Client: The target is an Hpt domain-containing protein from unclassified Betaproteobacteria: MKSFATVVASEMTRMPPARPHTYNDFDLAAVRDVIGERPDVLLELVMLANKVGGEQMAEVNASAAARDLARLRFAAHNLRNTLTFLHATKAMAVAERVESLATHHEYVIPSELLMQLNVAFEDVLADLSYFFQFES
The starting minibinder is: SAEEREREARRALRRAKRVLRENPDRAMGAVNDFFRAVFHAAPGARAEQIRRLIRLARELLEEVEEVARAYGPGPFEFIIEQIRTVIRRLAE

Co-folded model of the target and the binder:
């Protein structure tokens, strides 16, 4: 006679999977398409992007405050590379606009655009936090 | 076949090196394409084939480091660390 616990466990394994999480901007499926069946590599690279991305966003803010356009251009470009790895296309678009303005030597980067970039990047960070807690 | 996937990774390396020389602003996309080819070649590969994929990744790293010396290292810091991470994980 099967135990009650064995019967319940068997029925639990037949339940449909929970519905997938909807990320704001992080495209986990696209990153998995690049990495393939290597969750260890995926986790480490997303951790790297989280750490390096945070440093890059801080550098964007610092260089903008200093009104240093060359420094800002490099910081925005670096952040866009990290966002490209994550396939975070919304944040990428904003970072590209900042990079473009800094490249064309616009003396003043609109504070609205910098705020937009910071908000977009915070949405990406929230996505990565969810990934680390629930999908890594 | 594993040999065909390895050849695809080598072609992706050549394309990535060309992008790095001609249009380094597009480097991250080319690096992603190379990694896709490498990670599609690695499953089921023999140790010898893994070592060859690692050599391809080292070639890319050398090319990125050379470009970084010419243009300044900042734009390539994430890409360099990313490639080093992939090399390390493939060797394990």
């Amino acid at each position: 006679m099967k135990s009650f616990a064995t019967v319940v466990a068997s029925e639990m394994t037949r339940m449909p999977p929970a519905r997938p999480h909807t990320y704001n901007d992080f495209d986990l499926a696209a990153v998995r398409d690049v990495i393939g069946e290597r969750p260890d590599v995926l986790l480490e690279l997303v951790m790297l992007a989280n750490k390096v991305g945070g440093e890059q966003m801080a550098e964007v803010n610092a260089s903008a405050a200093a009104r240093d356009l060359a420094r800002l251009r490099f910081a925005a470009h670096n952040l866009r590379n990290t966002l490209t790895f994550l396939h975070a296309t919304k944040a990428m678009a904003v970072a590209e606009r900042v990079e473009s303005l800094a490249t064309h030597h616009e003396y003043v980067i609109p504070s609205e655009l910098l705020m937009q970039l910071n908000v977009a990047f915070e949405d990406v960070l929230a996505d990565l936090s969810y990934f680390f807690q629930f999908e890594s | 076949s594993a040999e065909e996937r390895e050849r695809e990774a080598r072609r992706a390396l050549r394309r990535a090196k060309r992008v790095l020389r001609e249009n380094p602003d597009r480097a991250m996309g080319a690096v992603n394409d190379f990694f896709r080819a490498v990670f599609h070649a690695a499953p089921g590969a023999r140790a010898e084939q893994i070592r060859r994929l690692i050599r391809l990744a080292r070639e890319l790293l050398e090319e990125v480091e050379e470009v970084a010396r010419a243009y300044g290292p900042g734009p390539f810091e994430f890409i360099i660390e990313q490639i080093r991470t992939v090399i390390r994980r493939l060797a394990e």
Where do they meet?

Consultant: Binder helices 2 and 4 cover a hydrophobic patch including target V34, I35, V41, L45, L48 and F85, bordered by acidic D33, D40 and E44. All structures and effects here come from comparing computed models, not from measurement. Each variant is judged against the reference, the best design so far.

Client: Could N32Q, in helix 2, cost the binder some grip?

Consultant: No, the predicted grip tightens, making this the reference. The longer amide only grazes target V34 and F85, as asparagine did, so contacts don't explain the gain.

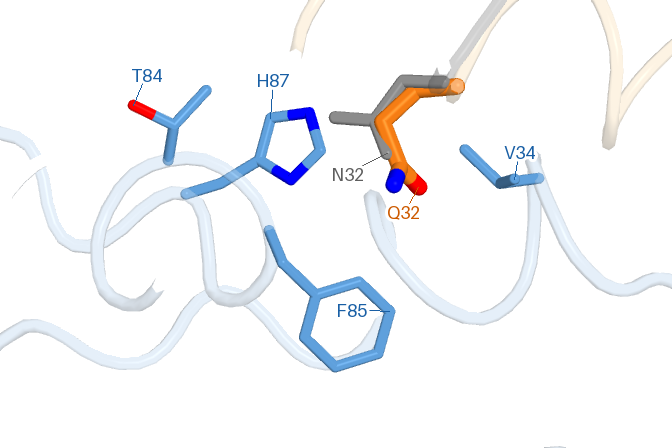
N32Q near target V34, T84, F85 and H87, with the old side chain gray, the new orange and the target blue. Only one of the repeated predictions is pictured each time, with dashes for its possible hydrogen bonds; the description keeps to bonds found in a majority of the models.

Client: True or false: Q82F/T85V, in helix 4, binds less tightly.

Consultant: False; predicted binding is tighter, and both substitutions stay. Position 82 still meets target L45 and F85, and position 85 target E44 and L45. Less polar side chains probably suit this greasy surface, though neither earns separate credit.

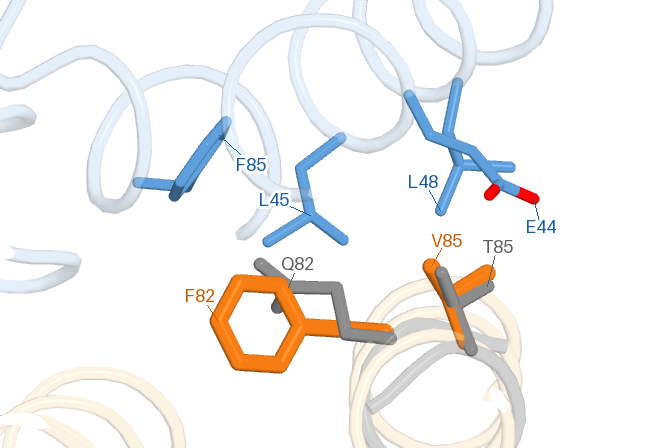
Q82F/T85V with target E44, L45, L48 and F85.

Client: Does F39L/I79A leave affinity intact?

Consultant: No, predicted affinity drops sharply. In helix 2, leucine keeps target I35 and V41 but loses V34, while alanine in helix 4 loses target N81. Either trimmed side chain could be responsible.

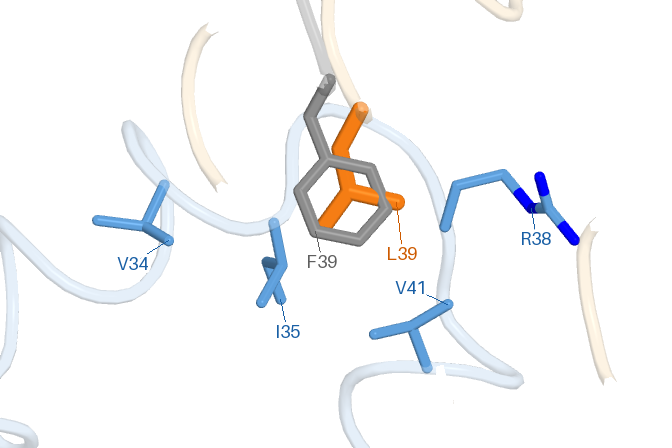
F39L with target V34, I35, R38 and V41.

Client: Could E77S/F82W weaken the hold?

Consultant: Yes, the modelled hold loosens greatly. Position 77 barely reaches the target either way. Tryptophan retains target L45 and F85, but nearby binder residues lose packing, perhaps crowded by its larger ring.

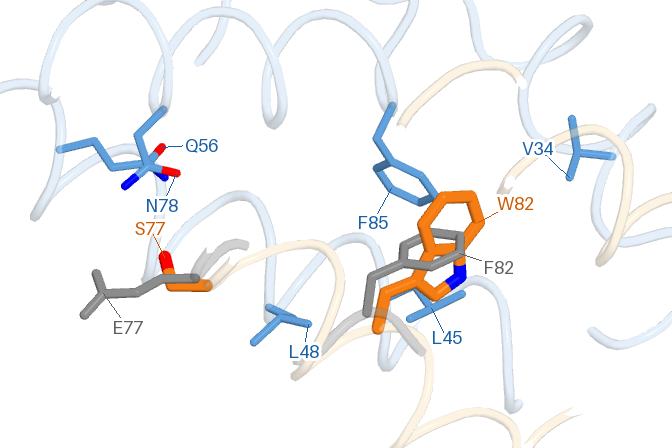
E77S/F82W with target L45, Q56, N78 and F85.

Client: True or false: F39L/V85I binds less tightly.

Consultant: True, as predicted. Isoleucine adds target L48, but leucine holds only target I35, giving up V34 and V41. That loss may outweigh the addition.

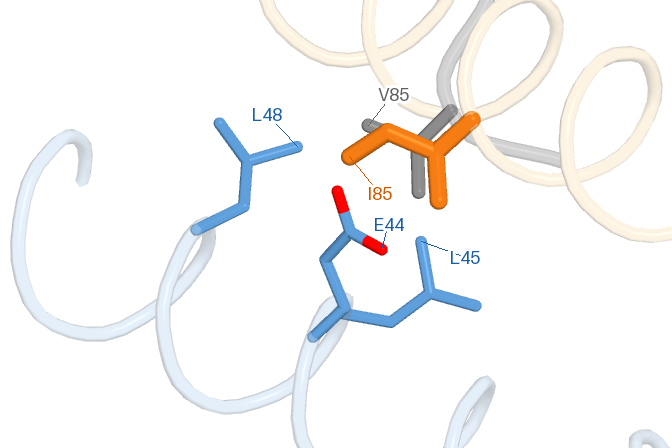
V85I with target E44, L45 and L48.

Client: Does affinity survive F39M/G74E?

Consultant: No, computed affinity falls steeply. Flexible methionine also keeps only target I35, while position 74 retains its backbone hydrogen bond to target N78. Losing the ring may hurt, but so might replacing glycine.

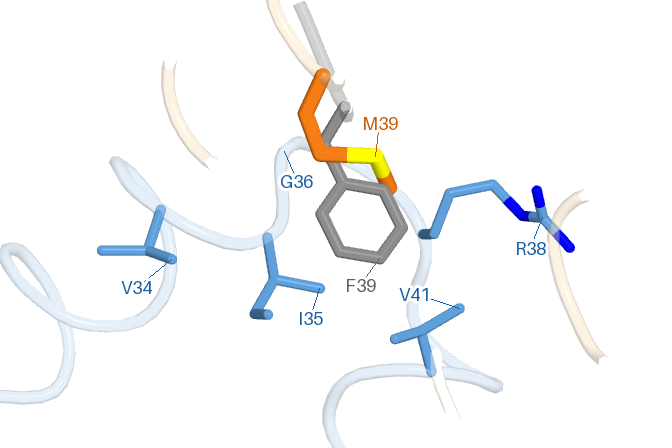
F39M with target V34, I35 and V41.

Client: Could M28G/Q32E cost some grip?

Consultant: No, the predicted grip stays about the same, and so does the reference. Glycine surrenders methionine's packing on target N81, T84 and F85. Glutamate trades target T84 and F85 for V34 and a hydrogen bond to H87, possibly compensating.

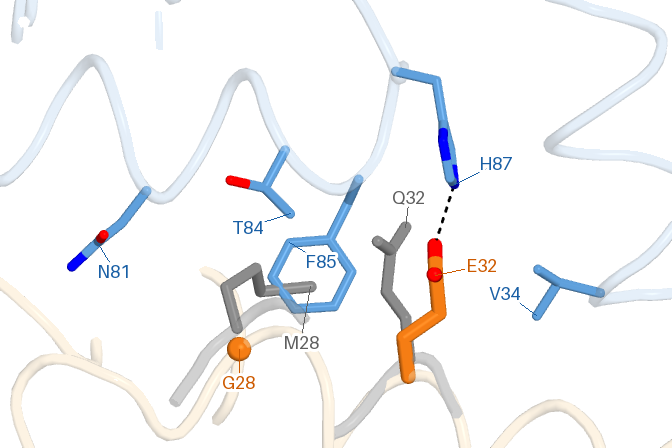
M28G/Q32E with target V34, N81, T84, F85 and H87.

Client: True or false: D25N/R36V binds less tightly.

Consultant: True, in the model. Asparagine, in a binder loop, removes a negative charge near target E99 and gains a backbone hydrogen bond to R80. But valine forfeits the salt bridge to target D33, plausibly the greater effect.

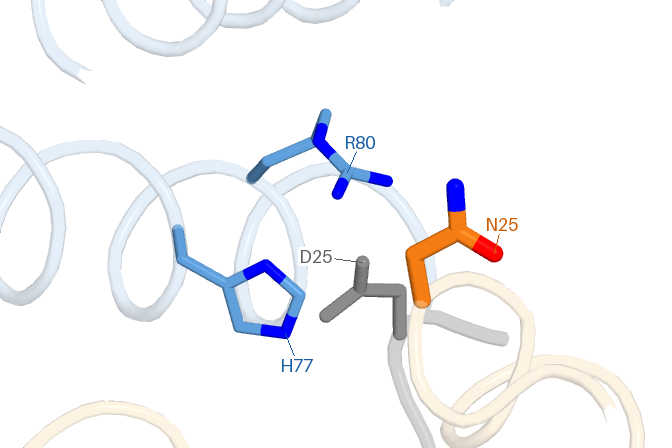
D25N with target H77 and R80.

Client: Does M28Q/P43R preserve affinity?

Consultant: Predicted affinity actually increases, giving a new reference. Glutamine keeps methionine's packing on target N81, T84 and F85, and its amide adds a hydrogen bond to N81. Loop position 43 has no steady target contact before or after, though it could contribute indirectly.

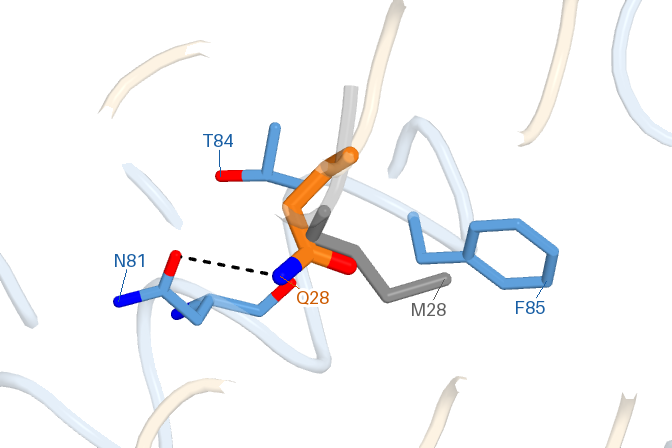
M28Q with target N81, T84 and F85.

Client: Could F78M loosen the grip?

Consultant: Yes, the predicted grip loosens. Phenylalanine in helix 4 sits among target L45, L48, A49, V52, T82, F85 and L86. Methionine misses L45 and L86, suggesting this pocket needs a broad ring to fill it.

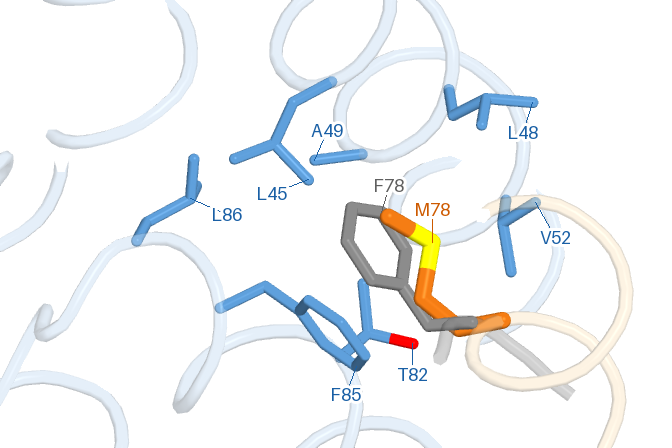
F78M among target L45, L48, A49, V52, T82, F85 and L86.

Client: True or false: P75S binds less tightly.

Consultant: True; computed binding weakens. Proline rests against target H77 and N81, whereas serine merely brushes N78. The rigid ring may both supply packing and steady the start of helix 4.

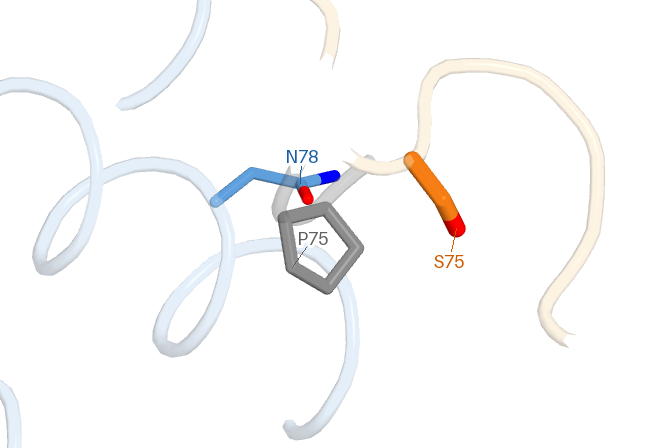
P75S near target N78, with the old binder laid onto the new pose.

Client: Does F82K leave affinity intact?

Consultant: No, predicted affinity drops. Lysine keeps target L45 and F85 but loses phenylalanine's contacts with V34, V41 and L48. A slim, charged side chain seems ill suited to this hydrophobic hollow.

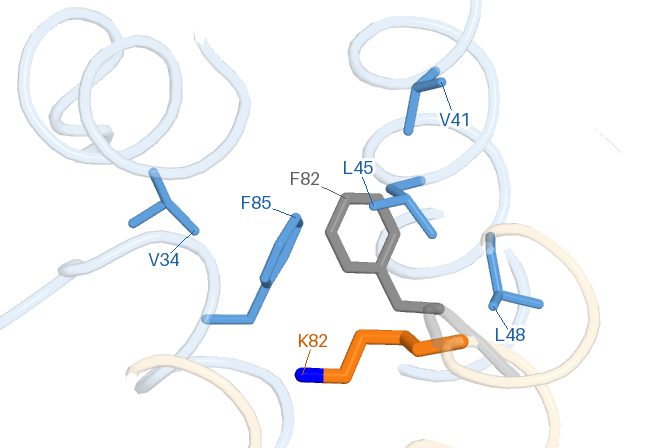
F82K with target V34, V41, L45, L48 and F85.

Client: Could F39L/F82Q cost some grip?

Consultant: Yes, the modelled grip slackens. Leucine loses target V34, G36 and R38, and glutamine retains only target L45. With both rings gone, the patch is probably less well covered.

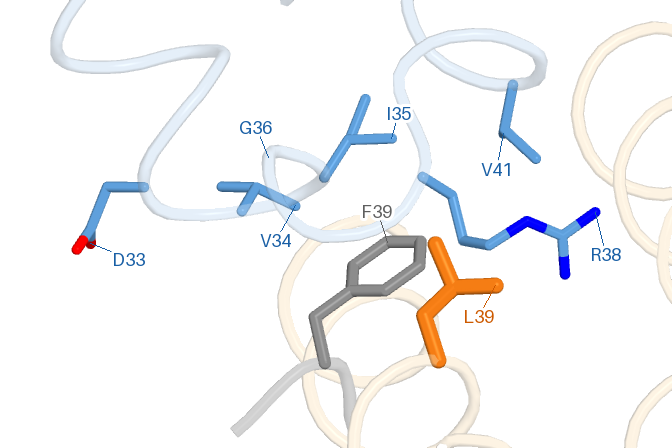
F39L with target V34, I35, G36, R38 and V41.

Client: True or false: R36K binds less tightly.

Consultant: False; predicted binding is roughly equal, and the reference keeps arginine. Lysine preserves the packing and salt bridge with target D33, so either positive side chain appears to serve.

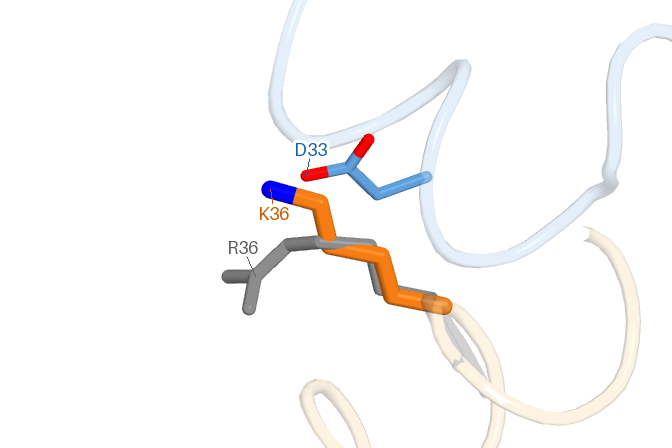
R36K with target D33.

Client: Does affinity survive Q32L?

Consultant: No, it is expected to fall. Leucine still packs on target V34 and F85 and adds H87, but cannot make glutamine's hydrogen bonds to the backbone of target T84 and F85. This spot seems to favor a long polar side chain.

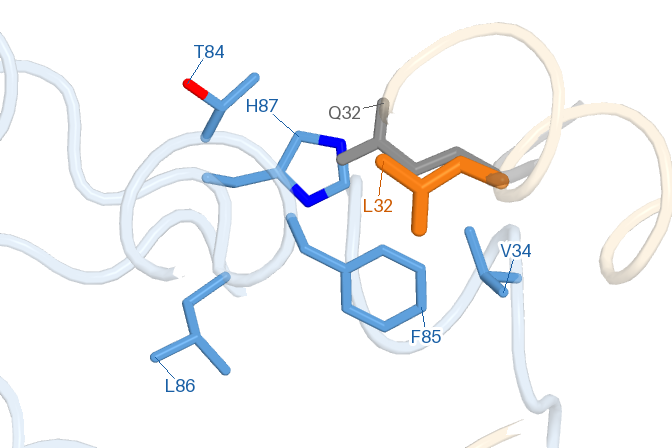
Q32L with target V34, T84, F85 and H87.

Client: Could F35K/L90F weaken the hold?

Consultant: Yes, the predicted hold weakens greatly, and the binder shifts position. Lysine in helix 2 exchanges packing on target V34 and F85 for a hydrogen bond to H87. Position 90 loses its faint touch on target R38. Charge on the hydrophobic patch is the likelier culprit, though it isn't isolated.

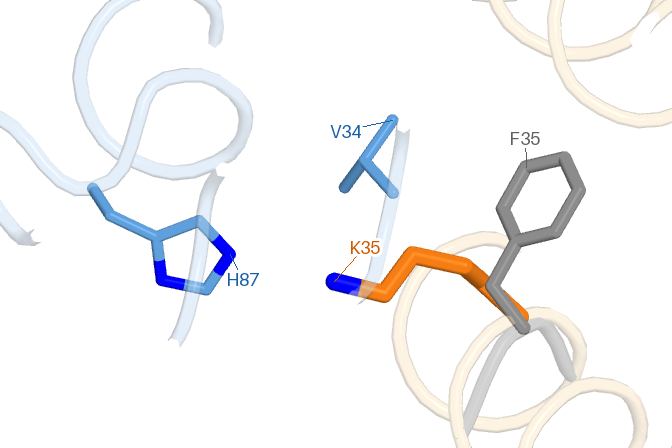
F35K with target V34 and H87, the old binder laid onto the new pose.

Client: True or false: Q28R binds less tightly.

Consultant: True, by prediction. Arginine still lies against target T84 and F85 but loses the packing and hydrogen bond with N81, which the shorter, neutral amide apparently fits better.

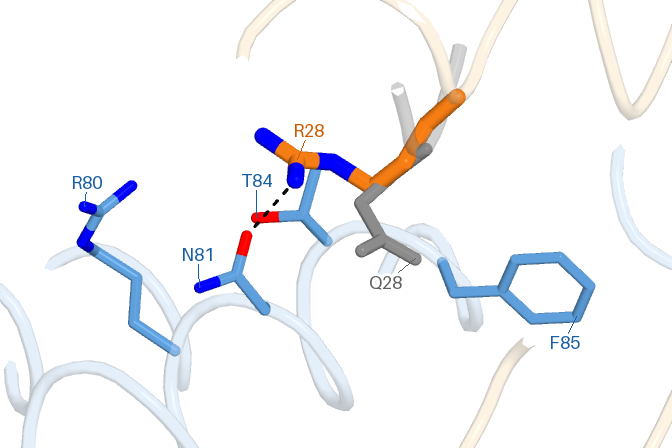
Q28R with target R80, N81, T84 and F85.

Client: Which design comes out best overall?

Consultant: The one carrying M28Q/N32Q/P43R/Q82F/T85V, predicted to bind far better than the start, with a confidently modelled interface: SAEEREREARRALRRAKRVLRENPDRAQGAVQDFFRAVFHAARGARAEQIRRLIRLARELLEEVEEVARAYGPGPFEFIIEFIRVVIRRLAE

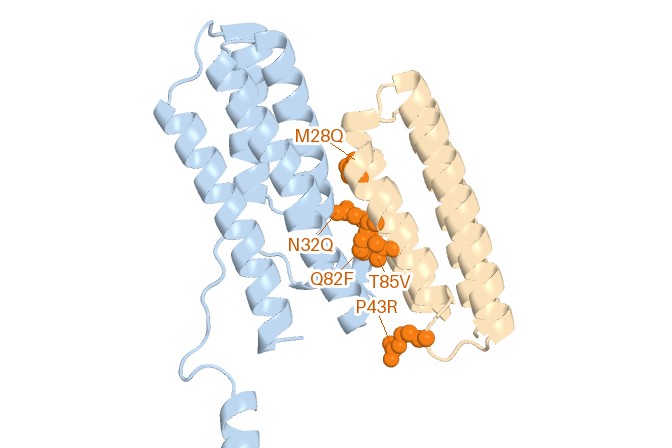
The final complex, target pale blue and binder pale orange, with side chains that differ from the start as orange spheres.

Client: So what does this target want from a binder?

Consultant: The predictions favor phenylalanines covering its hydrophobic patch. Binder F78 fills the pocket around target L48, V52 and L86, and binder F82 spans target V34, L45 and F85. Binder F35 and F39 extend the cover around target V34, although they change only alongside other substitutions.

At the rim, they favor binder Q28 bonding to target N81, binder Q32 bonding to the backbone of target T84 and F85, and proline at 75. Arginine or lysine at 36 pairs with target D33, while binder R88 and R89 pair with target E44.

They argue against charge in the hydrophobic patch, slimmer replacements for the rings, leucine at 32, arginine at 28 and, less certainly, tryptophan at 82.